A loop methionine, with a helix and a run of acidic residues for neighbours, marked the binding site on the SMI1-KNR4 cell-wall protein of Flexibacter flexilis. The binder was a nanobody, numbered here sequentially along its chain. All structures and binding effects came from computation, and none was measured.

Target: MSLQGDPLSVNDIEKAEEQLGRQIPDEYKAFLLQFNGGHPEPCNFVRPMHDTAIDSVSLFYGLFLKYSYNLIGIYNEYAMRMPTEFLPIASVGGCQICICTDGENIGKLYFWDSDEENPDEEQPCYDNIYLLSDSFTAFINSLS

Starting nanobody: EVQLVESGGGLVQAGGSLRLSCVASGITSDYPNLAWYRQPPGNERDWVATINRRGTNYADSVKGRFTVSRDNAKNTLYLQMNSLEPEDTATYYCWDIDAGIWGQGTLVTVSS

Here is the predicted structure of the unmutated complex.
């Protein structure tokens, strides 16, 4: 991990959860406490779409960063572009890796494909969202 | 290439109003995803408001006082700021999340 943010306390996580209006899933919370964002090495993963294409994590977002790519700001910008249970946690070019924060699929990771986004729908739909991993830890361990 | 230029900042008394503008060029989308951020002196750049095709969203600290709007014919994003407080003092930035481009910012100072 490189380009990490400043260390976080548990109180910082609680502030973030209050601002998000939801709990951060435990495995991802632990990652934030340990690294507070950054660039993973290795960074490659298999896209969950129609083909077995390789893609790369550009950057995991962090909290209370002095620079851009703050998790809460990113969430608020994407909130009207994707279903509300999804929290963007990393960029993949213009696409997003998200973690589910509400409902039956809490903690699962999804790939949000910006190229398939349909802004003409009254509400965000699920057509451009693909299951990427059953858990945050499984995803991190799968990077190559 | 996308470029964003903010204007309309200045010195204003508490309780006053200001209207900020962000003129965008190089936008190729009919419905760009634009936002206002602000950076108080010595602090992080905080999200203020977002406007896109589906609507608007505001930080709790400005809700009811600030209004974001857009004039697509002029490629201009606006931030109407009412009932200003000293805590609103910051450099205000326009941001295009899809392009990854910031404006240079416009300073707003609210005196008590």
């Amino acid at each position: 991990m490189s380009l990490q943010g400043d260390p976080l306390s548990v109180n910082d996580i609680e502030k973030a959860e209050e601002q998000l209006g939801r709990q951060i899933p435990d495995e991802y919370k632990a990652f934030l406490l340990q690294f507070n964002g950054g660039h993973p090495e290795p960074c490659n993963f298999v896209r969950p779409m129609h083909d077995t294409a390789i893609d790369s994590v550009s950057l995991f977002y962090g909290l209370f960063l002095k620079y851009s790519y703050n998790l809460i700001g990113i969430y608020n910008e994407y909130a009207m572009r994707m279903p509300t249970e999804f929290l963007p946690i990393a960029s993949v070019g213009g696409c997003q890796i998200c973690i589910c924060t509400d409902g039956e699929n809490i903690g699962k990771l999804y790939f949000w494909d910006s190229d398939e986004e349909n802004p003409d729908e009254e509400q965000p739909c699920y057509d451009n969202i693909y299951l990427l991993s059953d858990s945050f830890t499984a995803f991190i361990n799968s990077l190559s | 290439e996308v470029q964003l230029v903010e204007s309309g900042g200045g010195l204003v008394q508490a309780g006053g109003s200001l209207r900020l503008s962000c003129v965008a060029s190089g936008i190729t989308s009919d419905y760009p995803n634009l936002a206002w951020y602000r950076q108080p002196p010595g602090n992080e750049r905080d999200w203020v408001a977002t406007i896109n095709r589906r609507g608007t969203n505001y930080a709790d600290s400005v809700k009811g006082r600030f209004t974001v709007s857009r004039d697509n014919a002029k490629n201009t994003l606006y931030l109407q700021m009412n009932s200003l407080e000293p805590e609103d003092t910051a450099t205000y930035y326009c941001w295009d999340i899809d392009a990854g481009i910031w404006g240079q910012g416009t300073l707003v100072t609210v005196s008590s």

In the starting model, the binder's framework and CDR3 met the target helix around Glu77, while CDR2 reached target Met80 and the acidic loop around Asp120. This design was the first lead.

## Round 1: Asn52 and Asn57

Two CDR2 residues changed, Asn52 to Asp and Asn57 to Arg. The first had grazed target Glu77, Met80 and Arg81, and the second had rested on Met80. According to the prediction, the pair made the binder far worse at holding the target. No reliable pose emerged. Placing charges beside a nonpolar methionine may have been costly, but neither swap was tested alone.

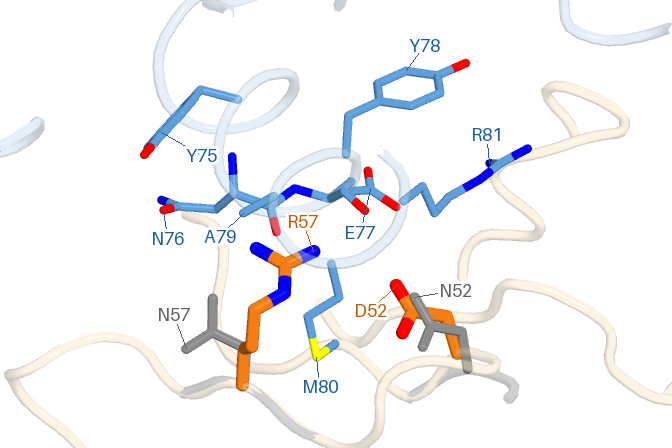
Asn52 to Asp and Asn57 to Arg, overlaid on the earlier pose near target Glu77, Met80 and Arg81, with old side chains gray, new ones orange and target residues blue. Dashes in these pictures mark polar contacts in a single prediction; some don't hold up in repeat predictions, and the text doesn't count them.

## Round 2: Ala35 and Arg54

Ala35 to Gly in CDR1 accompanied Arg54 to Leu in CDR2. Ala35 had only brushed target Glu77. Arg54 had hydrogen-bonded to the backbone of target Met80, Asn118 and Glu121, and packed against Met80, Gln123 and Pro124. Set against the current lead, the variant was a far weaker predicted binder, and its placement was uncertain. Leucine's side chain cannot donate hydrogen bonds, a plausible cause, though glycine may also have loosened the fold.

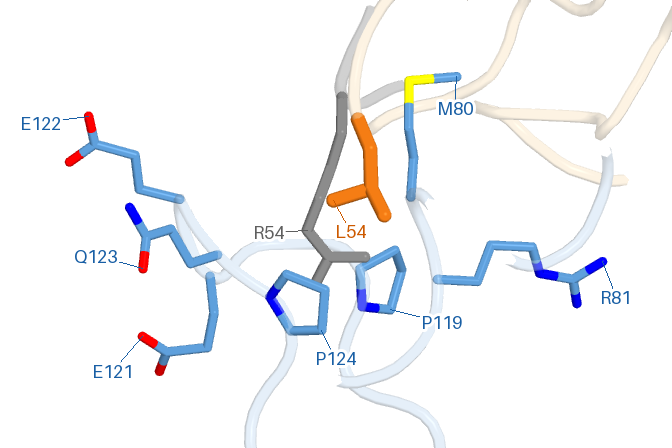
Arg54 to Leu, overlaid on the earlier pose near target Met80, Glu121 and Pro124.

## Round 3: Ala35

Ala35, at the fringe of target Glu77, changed to Pro. This form performed far worse than the current lead in the calculation and gave no dependable pose. Proline lacks a backbone amide hydrogen and may have disturbed the strand supporting the binding face.

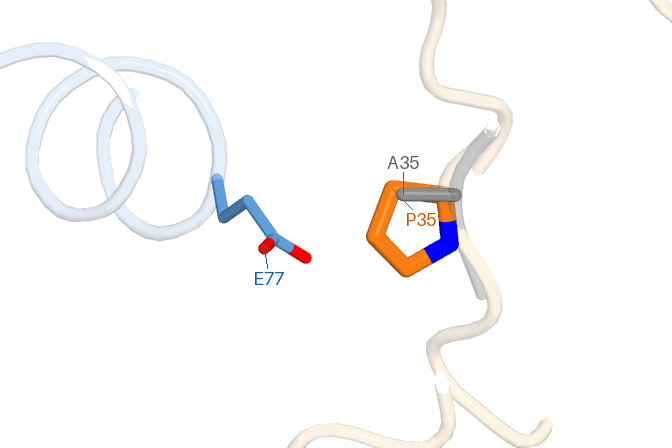
Ala35 to Pro, overlaid on the earlier pose beside target Glu77.

## Round 4: Ser29

Ser29, a CDR1 residue without lasting target contact, changed to Leu. With this swap, predicted binding appeared greatly diminished. The complex could not be modelled with confidence, and the contacts offered no explanation.

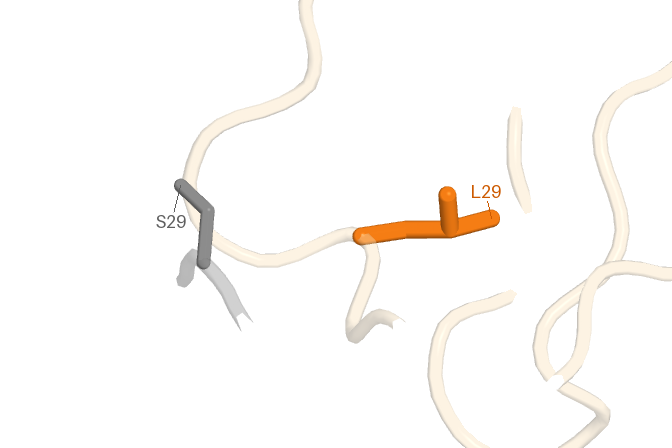
Ser29 to Leu, overlaid on the earlier pose, with no target residue close enough to draw.

## Round 5: Asn33

Asn33 in CDR1, which lay against target Arg81, changed to Phe. The prediction was that this left the binder far worse at holding the target. No trustworthy pose was found. The ring may have been too bulky for the space beside Arg81.

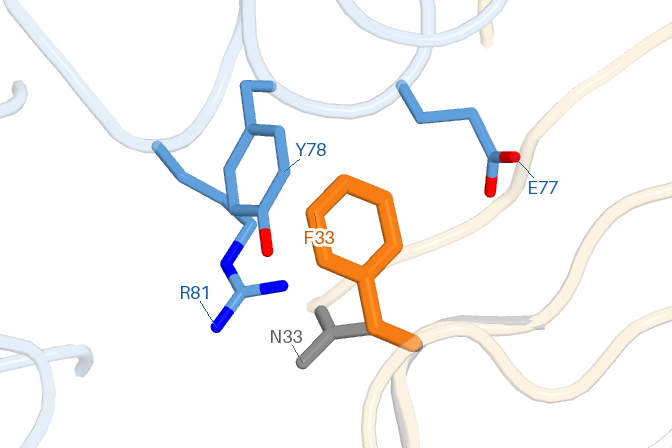
Asn33 to Phe, overlaid on the earlier pose near target Glu77, Tyr78 and Arg81.

## Round 6: Trp95

Trp95 in CDR3, a hydrogen-bond partner of target Glu77, changed to Tyr. Compared with the current lead, the variant was a far stronger predicted binder. Tyr95 packed against Glu77 without that bond. Elsewhere, binder Thr50 gained packing on Glu77 and a hydrogen bond to the backbone of target Asn76, while binder Asn52 bonded to the backbone of Ala79. The smaller ring probably let CDR2 settle closer to the helix. This variant became the lead.

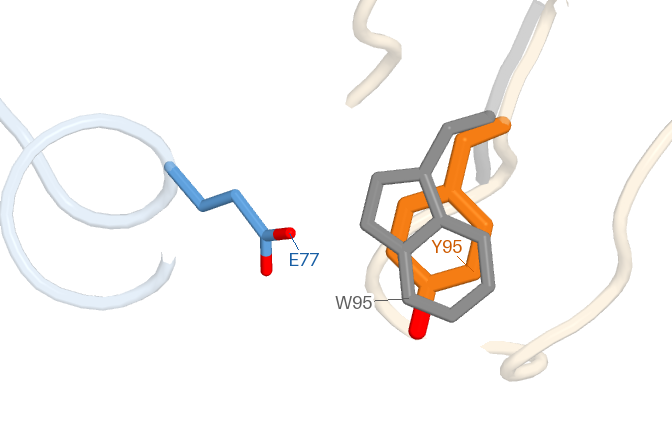
Trp95 to Tyr beside target Glu77.

## Round 7: Asn57

Asn57, now only skimming target Asn76, Ala79 and Met80, changed to Val. In the model, this form performed better than the current lead. Val57 packed on Ala79 and Met80, nonpolar residues that likely suited it better than they had an amide. Binder Tyr37 and Trp102 also gained contact with target Tyr67, while binder Glu44 left target Lys66. The swap was carried forward.

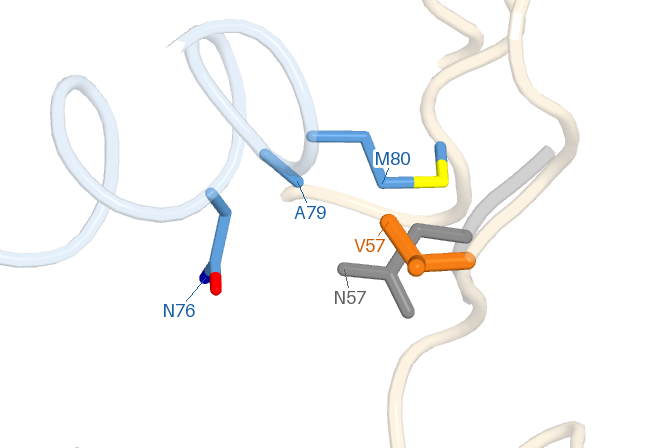
Asn57 to Val near target Asn76, Ala79 and Met80.

## Round 8: Ser29 and Gly100

Ser29 to Leu returned, together with Gly100 to Lys in CDR3. Neither old residue had held a steady contact. In the presence of both swaps, computed binding appeared enhanced. The new side chains made no lasting contact either, but binder Tyr31 now packed on target Pro119 and Asp120 and hydrogen-bonded to the latter, suggesting an indirect effect on CDR1.

Both swaps joined the lead, and neither could be credited alone. Leu29 had fared badly in round 4, so its effect apparently depended on the rest of the sequence.

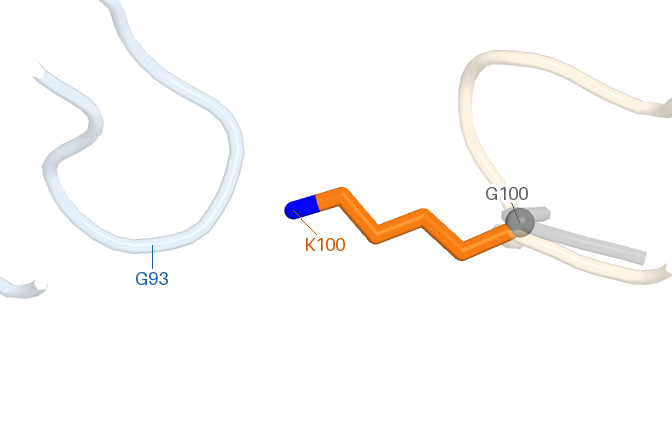
Gly100 to Lys, with target Gly93 nearby.

## Round 9: Arg54 and Val57

Arg54 to Val was paired with Val57 to Arg. The old residues had supplied, respectively, hydrogen bonds to the target backbone and packing on Ala79 and Met80. By the prediction, the swaps made the binder far worse at holding the target. The pose shifted, Val54 found no steady partner, and Arg57 bonded to and packed on target Tyr75, close to the like charge of target Arg22. Binder Tyr31 lost Asp120, and Asn52 lost Ala79. CDR2 had seemingly lost its anchorage.

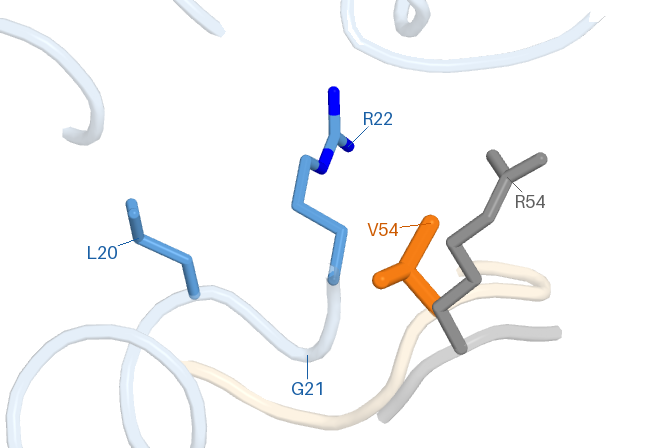
Arg54 to Val, with the old binder overlaid on the new pose near target Leu20, Gly21 and Arg22.

## Round 10: Asn33 and Val57

Asn33 to Ser accompanied Val57 to Arg. Asn33 had leaned on target Arg81, and Val57 on Ala79 and Met80. Set against the current lead, the variant was a weaker predicted binder. Ser33 hardly reached Arg81, Arg57 kept only Ala79, and binder Tyr31 let go of Asp120. Thinner packing at either swapped position could have been responsible.

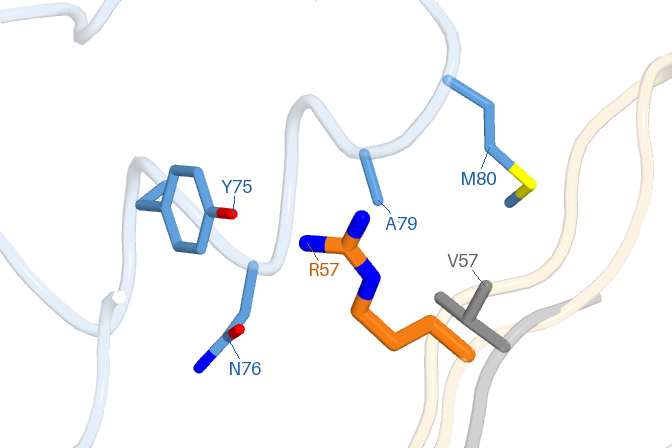
Val57 to Arg near target Tyr75, Ala79 and Met80.

## Round 11: Asn33 and Asn52

Asn33, against target Arg81, changed to Glu, and Asn52, bonded to the backbone of target Ala79, changed to Met. This form was computed to perform far worse than the current lead, with no credible pose. Glutamate might in principle have paired with Arg81, but both replacements were longer, and methionine could not reproduce asparagine's hydrogen bonding. Either could have spoiled the fit.

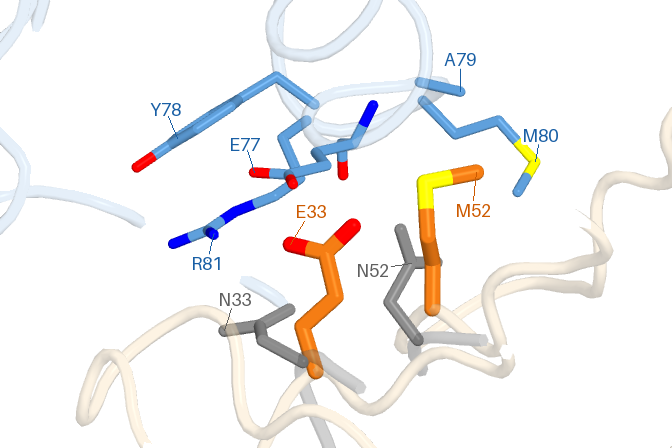
Asn33 to Glu and Asn52 to Met, overlaid on the earlier pose near target Ala79, Met80 and Arg81.

## Round 12: Arg53 and Ile97

Arg53 to Tyr in CDR2 came with Ile97 to His in CDR3. Arg53 had packed on target Pro119 and formed a salt bridge with Asp120, while Ile97 had rested on Glu77 and Tyr78. With these swaps, predicted binding appeared sharply diminished, and the pose was unresolved. Removing a positive charge from beside the acidic loop or putting a polar ring against the helix could each explain the loss.

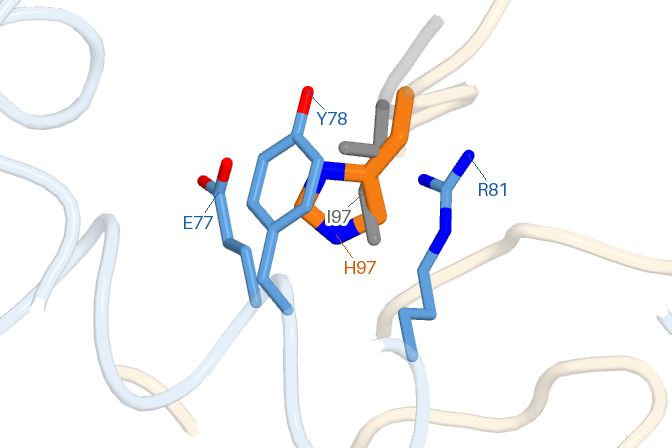
Ile97 to His, overlaid on the earlier pose near target Glu77, Tyr78 and Arg81.

## Round 13: Arg54 and Ile97

Arg54, which bridged the backbones of two target loops, changed to Tyr, and Ile97, on target Glu77 and Tyr78, changed to Val. According to the prediction, the pair made the binder worse at holding the target. Val97 kept both contacts. Tyr54 packed on Met80, Arg81 and Glu122 through Pro124, but made none of arginine's hydrogen bonds. Binder Arg53 traded its Asp120 salt bridge for bonds to the backbone of Pro119 and Glu121, and Tyr31 lost its packing on Asp120. Broader packing apparently did not repay these losses.

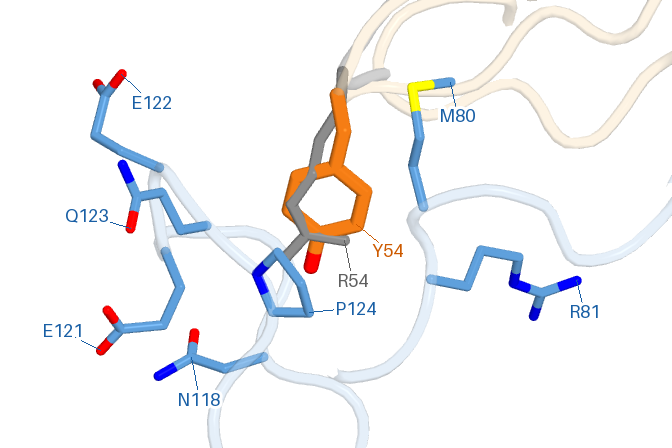
Arg54 to Tyr among target Met80, Arg81 and Glu122 through Pro124.

## Round 14: Asn33 and Arg54

Asn33 to Ser was combined with Arg54 to Tyr, altering the contact with target Arg81 and the bonds to the loop backbones. This variant was expected to be a weaker binder than the current lead. Ser33 hydrogen-bonded to Arg81, and Tyr54 packed as before. Binder Arg53 gained a bond to the backbone of Pro119, but both it and Tyr31 lost their hold on Asp120. The recurring pattern pointed toward Tyr54, without isolating it.

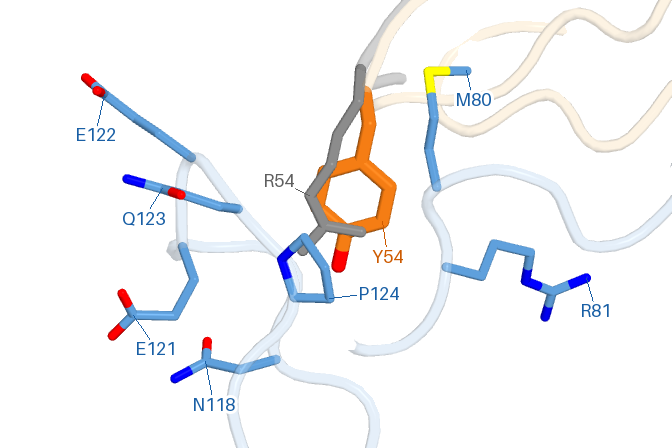
Arg54 to Tyr near target Met80, Asn118, Gln123 and Pro124.

## Round 15: Tyr31 and Arg54

Tyr31, which touched target Pro119 and Asp120, changed to Arg, and Arg54, the backbone-bonding residue of CDR2, changed to Ser. The modelled form performed worse than the current lead. Arg31 packed on Pro119, bonded to its backbone and formed a salt bridge with Asp120, while binder Arg53 lost its own. Ser54 touched Met80 and bonded to the backbone of Glu122. The salt bridge had merely changed hands, and serine was probably too short to span both loops.

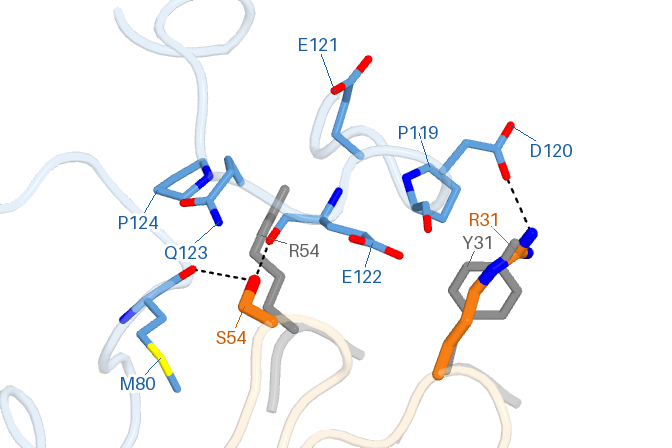
Tyr31 to Arg and Arg54 to Ser near target Met80, Pro119, Asp120 and Glu122.

## Round 16: Arg54

Arg54, bonded to the backbone of target Met80, Asn118 and Glu121, changed to Val alone. In its presence, predicted binding appeared greatly diminished. The pose moved, Val54 made no stable contact, and binder Tyr31 and Arg53 both lost their interactions with Asp120. This swap alone was thus enough for a loss like that of round 9, suggesting that Arg54 held its neighbours against the acidic loop.

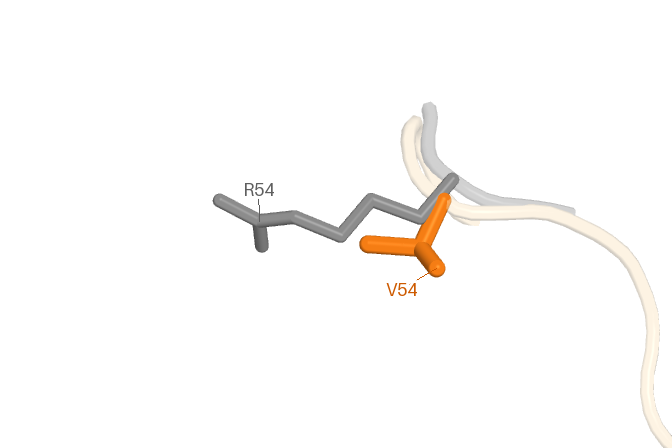
Arg54 to Val, with the old binder overlaid on the new pose and no target residue close enough to draw.

## The resulting design

The best design was the lead from round 8, carrying Ser29 to Leu, Asn57 to Val, Trp95 to Tyr and Gly100 to Lys. It was predicted to bind far better than the starting nanobody, with a confidently modelled interface.

Final nanobody: EVQLVESGGGLVQAGGSLRLSCVASGITLDYPNLAWYRQPPGNERDWVATINRRGTVYADSVKGRFTVSRDNAKNTLYLQMNSLEPEDTATYYCYDIDAKIWGQGTLVTVSS

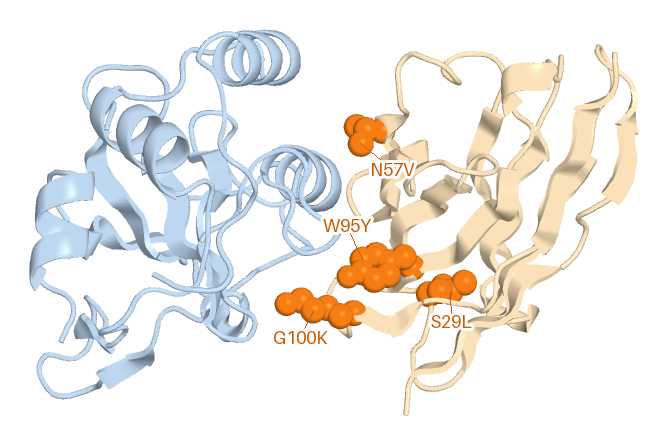
The final complex, with the target pale blue, the binder pale orange and the changed side chains as orange spheres.

At the target's loops, the predictions favored a long, positively charged hydrogen-bond donor at binder position 54, where arginine reached the backbone of Met80, Asn118 and Glu121. Every variant lacking it fared worse. Binder Arg53 and Tyr31 held target Pro119 and Asp120, while Asp98 and the small, polar Asn33 met target Arg81.

Along the helix, the predictions favored tyrosine over tryptophan at binder position 95, with Tyr37, Thr50 and the aliphatic Ile97 also surrounding target Glu77. Just beyond it, they favored a compact polar residue at 52 for the Ala79 backbone and a small nonpolar one at 57 for Ala79 and Met80. They argued against replacing Arg54, adding an aromatic ring at 33 or placing proline at 35. Arginine at 57 also looked unfavorable, although it was only tested alongside other swaps.